# Nanobody interface with a Palleronia DUF1428 protein

The nanobody covers a surface near the C-terminus of a DUF1428 domain-containing protein from Palleronia, where short helical segments lead through a loop into a strand. The patch mixes hydrophobic side chains with exposed backbone.

Target sequence: MPHIWTYLAAVPRSRRSGFAEAAKEAARQFYDAGALTVHDAWELDEPSGGLTSFPTAVHKAEDEGVVFGYVIWPDAETAEACMASMGNDPKWACIPFLENDGRKLLWGRFEPLA

Starting nanobody: EVQLVESGGGLVQAGGFLRLSCELRGSNFRLVGMAWFRQAPGKEREFVAGMFLNPDYAEFVKGRFTISRDNAKSTVYLQMSSLKPEDTAIYFCARDKYFMGPLRDEENLYWGRGTQVTVSS

Modelled complex:
Amino acid sequence: MPHIWTYLAAVPRSRRSGFAEAAKEAARQFYDAGALTVHDAWELDEPSGGLTSFPTAVHKAEDEGVVFGYVIWPDAETAEACMASMGNDPKWACIPFLENDGRKLLWGRFEPLA
Amino acid sequence: EVQLVESGGGLVQAGGFLRLSCELRGSNFRLVGMAWFRQAPGKEREFVAGMFLNPDYAEFVKGRFTISRDNAKSTVYLQMSSLKPEDTAIYFCARDKYFMGPLRDEENLYWGRGTQVTVSS
Repeated sequence: MPHIWTYLAAVPRSRRSGFAEAAKEAARQFYDAGALTVHDAWELDEPSGGLTSFPTAVHKAEDEGVVFGYVIWPDAETAEACMASMGNDPKWACIPFLENDGRKLLWGRFEPLA
Repeated sequence: EVQLVESGGGLVQAGGFLRLSCELRGSNFRLVGMAWFRQAPGKEREFVAGMFLNPDYAEFVKGRFTISRDNAKSTVYLQMSSLKPEDTAIYFCARDKYFMGPLRDEENLYWGRGTQVTVSS
């Protein structure tokens, strides 16, 4: 059964190019670890306010944009092997923008509905 | 090799404060969650606080203790205030084994050797 990792983050617009380069390197590492699909994307629109939204969920400031990304794994074993290695293996030092401001990043794991 | 070096324990009077520190070596500090547990004599080890991106606190210490981290120093802190004799315990620093791993689950943690906190009345 496939596993899906996803994140949502607020990233300063001044760091967009640096984030994109780091995301490309991270994607290579995820593919080497057995990922099926890796994407990272910058928001197209800035949605208007509501009770909840992607911008509000990550406490987006005016000088930031919302980034969405995901990794699709073929199975739990492959995903878990990656998870177990990320704290130890130096190759994962390339992961971009993991600042410890928890207001700026959401992360989760999902199984497919279909 | 994962190494966890706790410091900052000691003897303090009730109502006092302490700051515990735990330096992590041999790890990608920014990619791991860190936790504090404690074990009083004759009791099971219990979760105190944990943090990967957001702090999480055991019910009994919320409001008195604050967990924080400093990525530049690869160090996690536990700021303890309003200390009570019941807080007397060995405090252990821990690191998750998995990216996004559960910090309350003891079997999925690497452990420090602990630091003694003693709160006198």

Structures here are computed, and every binding outcome is a prediction from a modelled interface, not a measurement. Numbering runs sequentially along each chain, without an antibody scheme. All substitutions are in the binder, and each round is compared with the baseline, the best design so far.

## CDR2 and CDR3 along the target's loop, strand and helix

Round 1 pairs N54S in CDR2 with M100F in CDR3, whose original residues rest on target G102 and W107, respectively. The result is a predicted loss. F100 still meets target W107, while S54 has no stable contact. That lost packing may contribute, but the round cannot separate the substitutions.

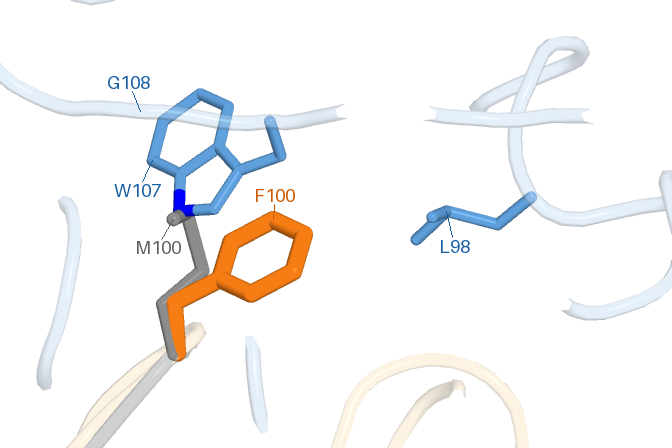
M100F near target L98, W107 and G108, with the old side chain gray, the new one orange and target residues blue. In every panel, a dashed line is a polar contact in that particular model; the discussion ignores those that don't recur across predictions.

Round 2 makes L53G and R95S. Binder L53 lies against target G102 and L105, while binder R95 hydrogen-bonds to target N88 and the G87 backbone. The variant is far less likely to bind, by the model. It cannot be placed reliably, perhaps because shortening both side chains removes support at separate parts of the site.

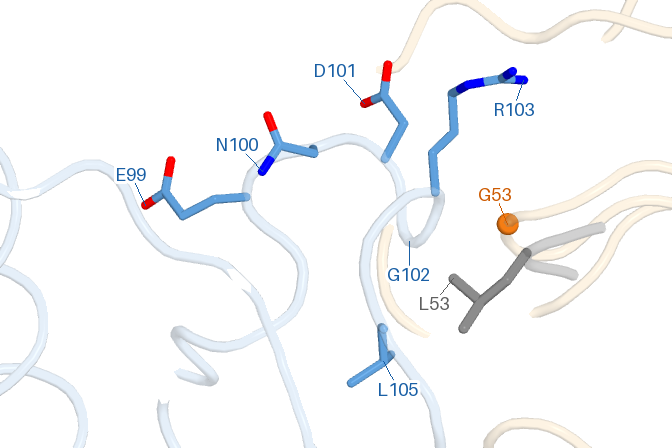
L53G beside target residues E99 to R103 and L105.

Round 3 combines R95S with F99V. Alongside the arginine's bonds to target G87 and N88, binder F99 nestles among target M83, M86, L98 and W107 and shares a backbone hydrogen bond with M83. A large predicted loss follows, with no dependable pose. Valine plausibly underfills the aromatic ring's space, though the missing arginine could also be responsible.

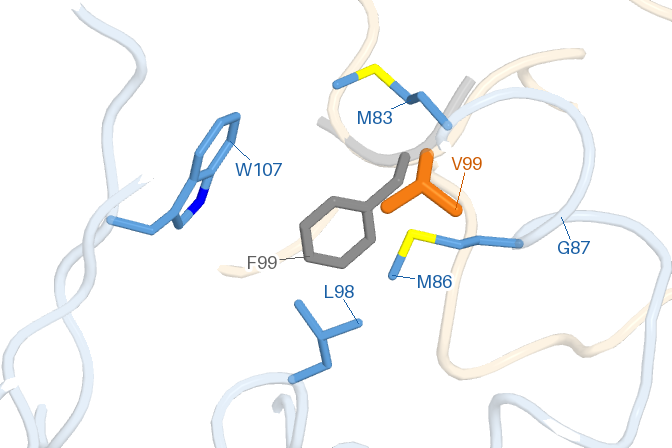
F99V among target M83, M86, G87, L98 and W107.

## CDR1 and CDR3 around target G87

Round 4 tries N28T and F52L. Binder N28 hydrogen-bonds to the backbone of target M86 and D89, and its own backbone bonds to that of target G87; binder F52 has no consistent contact. The design is predicted to bind much more weakly, and its placement is uncertain. Threonine, shorter and branched, may be unable to reproduce the amide's bonds, although F52L is not ruled out.

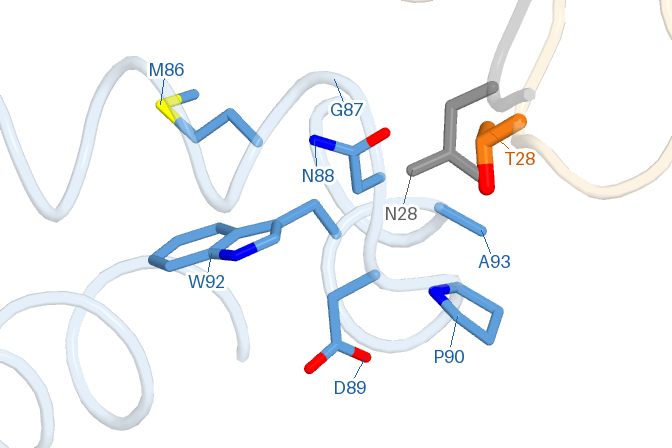
N28T beside target M86 to P90, W92 and A93.

Round 5 makes R95N alone, replacing the arginine that reaches target G87 and N88. By the model, binding becomes less likely. N95 has no lasting contact with the target, suggesting that a polar group here needs a long side chain to deliver it.

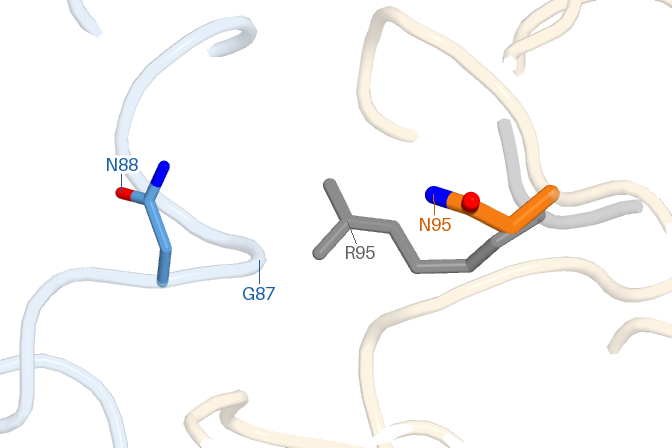
R95N with target G87 and N88.

Round 6 introduces S27G and V32D in CDR1, where the serine grazes target G87 and the valine sits against it. The predicted loss is large, and no trustworthy pose emerges. Burying a carboxylate against glycine would probably be costly, and S27G may also loosen the binder's loop.

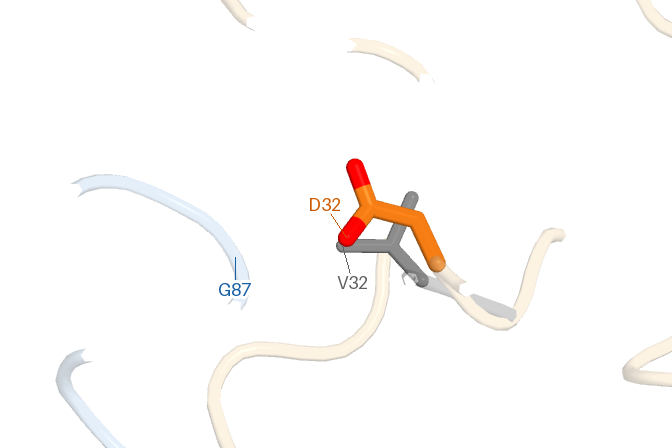
V32D near target G87, with the variant laid onto the baseline's pose.

Round 7 brings N28V and D56E. The asparagine bonds to target backbone at M86, G87 and D89, whereas the aspartate has no regular partner on the target. Modelled binding is far weaker, with no clear placement. Valine's side chain cannot hydrogen-bond, so this and round 4 point toward a need for binder N28, though neither isolates it.

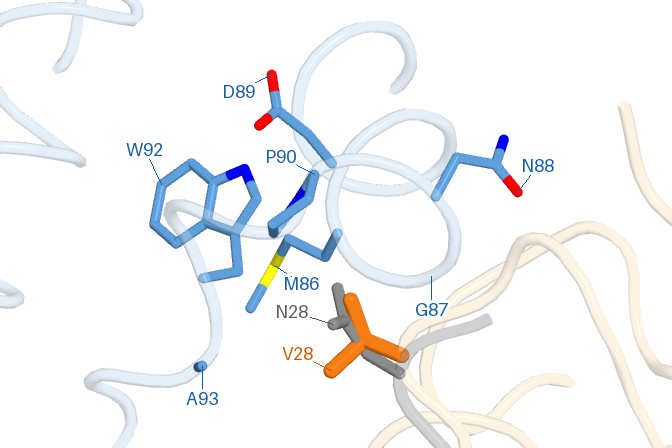
N28V beside target M86 to P90, W92 and A93.

Round 8 tests R95K and Y98R, changing the arginine at target G87 and N88 and the tyrosine covering target M83 and A84. The pair is predicted to bind more weakly. K95 only brushes the arginine's partners. R98 keeps target M83 and forms a salt bridge with target E80, and binder S27 gains a hydrogen bond to the target's G87 backbone. These additions apparently do not repay the lost arginine bonds and tyrosine packing.

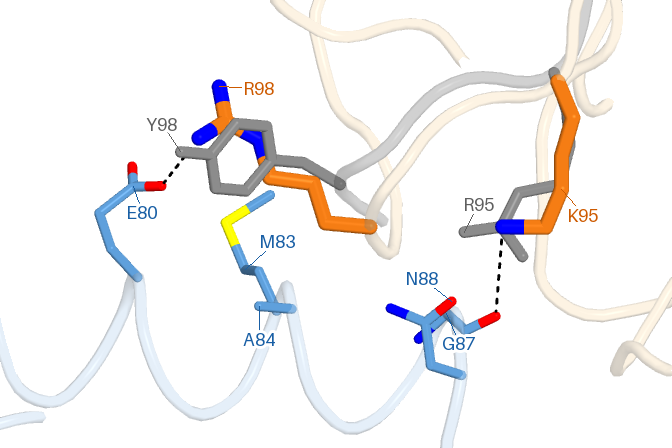
Y98R and R95K with target E80, M83, A84, G87 and N88.

## CDR3 near target W107

Round 9, still built on the starting design, makes D96T and M100F. Binder D96 has no sustained target contact, and binder M100 leans on target W107. This is a predicted gain, and both substitutions enter the baseline. T96 stays off the target, F100 meets target W107, and binder F99 picks up target F97. Aromatic packing may help, as may an indirect effect of position 96 on CDR3.

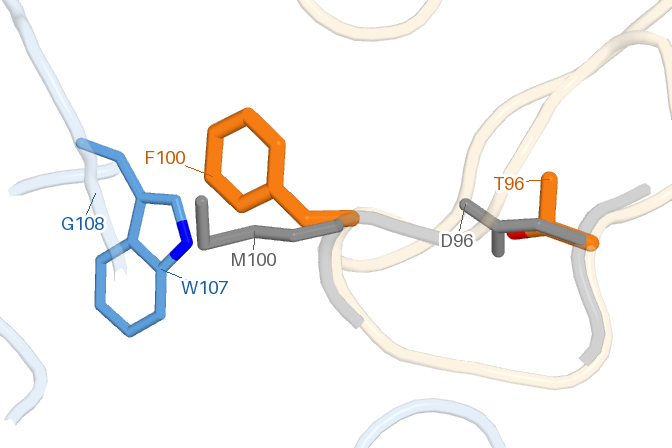
M100F and D96T with target W107 and G108.

Round 10 applies T96N and F100M, replacing the noncontacting threonine and the ring on target W107. The model rates this design more likely to bind, and it becomes the baseline, differing from the start only by D96N. N96 makes no steady contact, M100 rests on target W107, and binder F99 loses target F97. The contacts do not explain the gain.

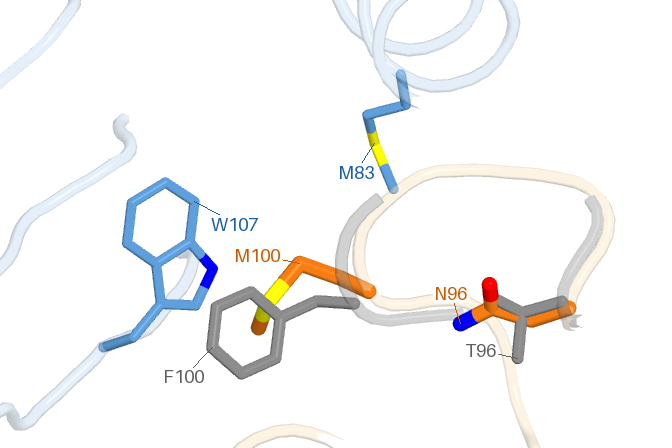
F100M and T96N with target M83 and W107.

## The rim of the site and the base of CDR3

Round 11 makes S27Q, lengthening a residue that just skims target G87. The outcome is a predicted loss, even though Q27 forms a hydrogen bond to target N88. One possibility is that an exposed bond does not cover the cost of ordering a flexible side chain.

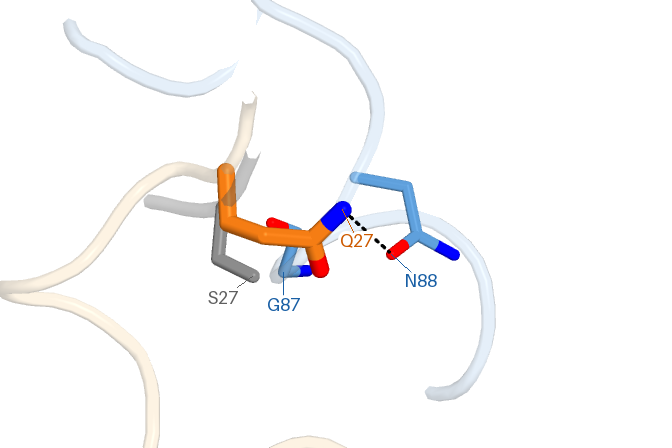
S27Q with target G87 and N88.

Round 12 joins F52L to R95L. In this baseline, binder F52 touches target L98 and binder R95 hydrogen-bonds to target N88. Predicted binding falls sharply, leaving no reliable pose. Leucine cannot supply the arginine's bond, which fits round 5, and removing the aromatic ring may add to the cost.

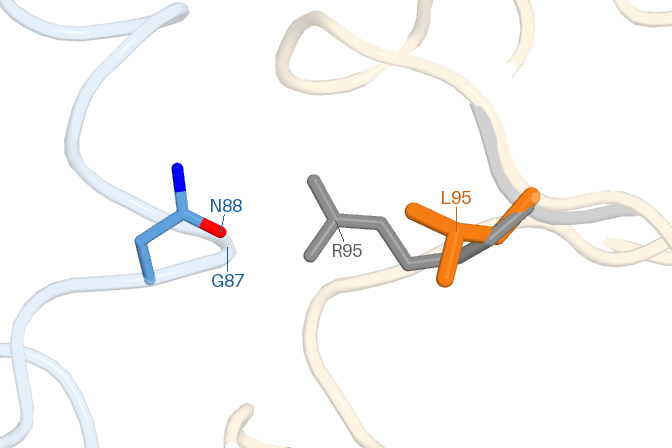
R95L near target G87 and N88, with the variant overlaid on the baseline's pose.

Round 13 tests N96T alone, at a position without a stable target partner. The variant is less likely to bind, by the model. T96 likewise makes no regular contact, so the preference for asparagine may arise within the binder, perhaps through the shape of CDR3.

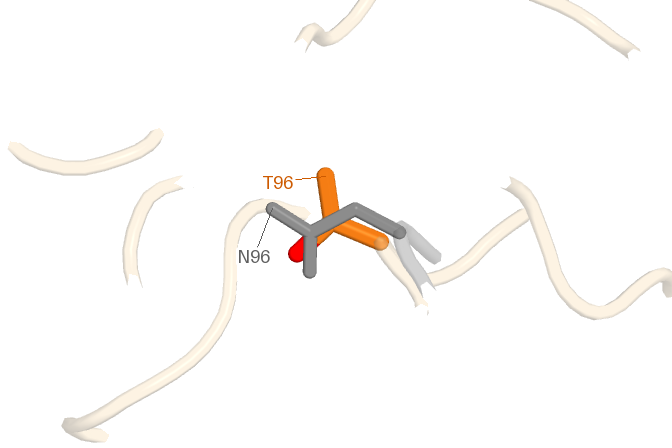
N96T, with no target residue close enough to be drawn.

Round 14 makes N54Y, where the asparagine lightly touches target G102 and R103. Predicted binding is essentially unchanged, and the baseline keeps N54. Y54 merely grazes target G102, suggesting room for a ring but little for it to grip.

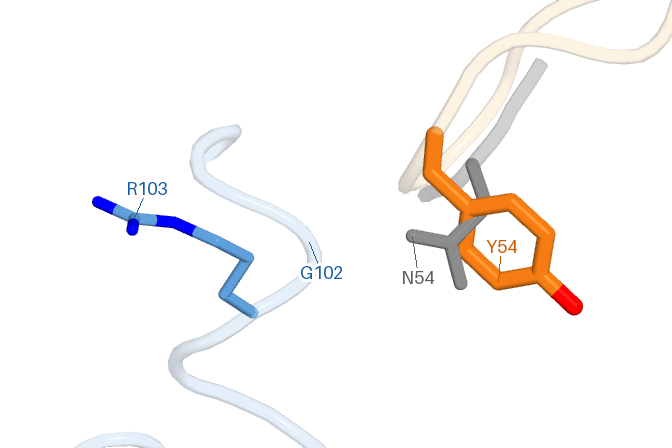
N54Y with target G102 and R103.

## The hydrophobic patch from target W92 to W107

Round 15 combines L31R and F99Y. Binder L31 sits among target M86, W92, I95 and L98, and binder F99 among target M83, M86, L98 and W107. The design is predicted to bind far more weakly and has no convincing placement. A charge and a hydroxyl are both plausibly hard to bury in this nonpolar patch, but their separate effects are unknown.

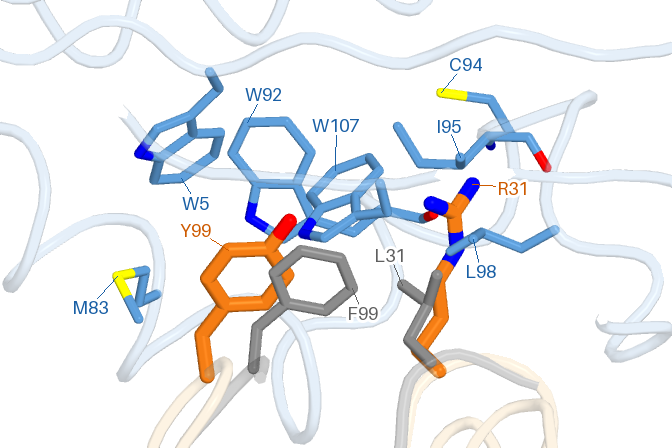
L31R and F99Y laid onto the baseline's pose, near target residues including M83, W92, I95, L98 and W107.

Round 16 makes M100F alone, replacing the methionine against target W107. The variant is predicted to bind more tightly and becomes the baseline. F100 keeps that contact, and binder F52 gains a backbone hydrogen bond with target N100. A rigid ring probably suits the tryptophan, which suggests that round 1's loss came from N54S or from the different background with binder D96.

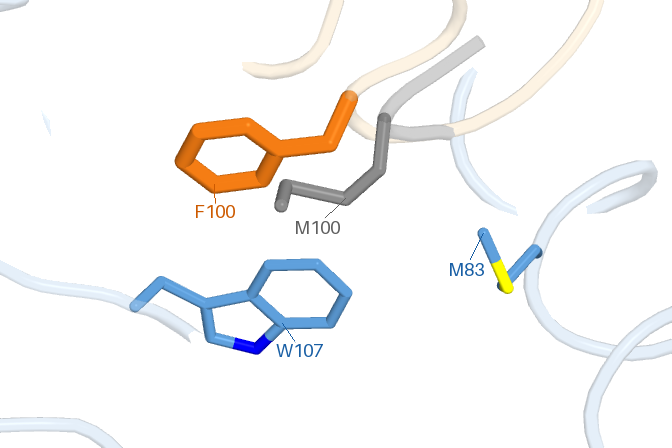
M100F with target M83 and W107.

## The whole interface

The best design overall comes from round 16 and carries D96N and M100F. It has a confidently modelled interface and is predicted to bind far more tightly than the start.

Final nanobody: EVQLVESGGGLVQAGGFLRLSCELRGSNFRLVGMAWFRQAPGKEREFVAGMFLNPDYAEFVKGRFTISRDNAKSTVYLQMSSLKPEDTAIYFCARNKYFFGPLRDEENLYWGRGTQVTVSS

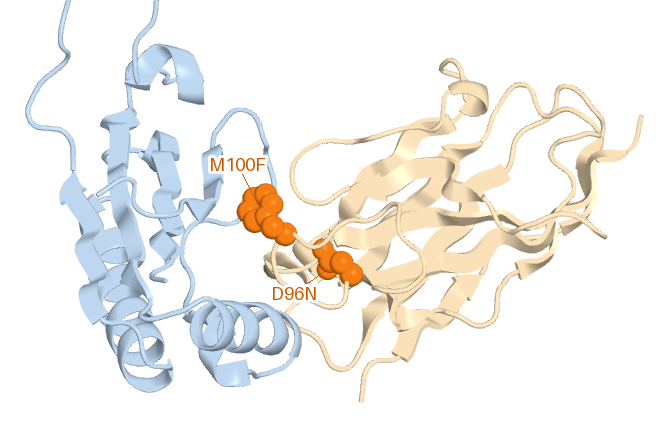
The final complex, with the target pale blue, the binder pale orange and the side chains of D96N and M100F as orange spheres.

The predictions favor a binder that hydrogen-bonds to the target's M86 to D89 segment while covering the neighboring hydrophobic patch. The polar side calls for arginine at binder position 95, supported by a single substitution, and probably asparagine at 28. The packing appears to want binder L31, V32, L53, Y98 and F99, although these, like N28, are changed only in pairs.

The model also favors phenylalanine at binder position 100, against target W107, together with asparagine at 96, which seems to act indirectly. In the final complex, binder R30, F52, L53, R69 and N71 gather around target N100, while binder position 54 earlier tolerates tyrosine without benefit.

The predictions argue against shortening binder R95, putting branched residues at 28, placing charge at 31 or 32, and extending 27 to glutamine. A new hydrogen bond or salt bridge at the rim does not by itself bring a predicted gain.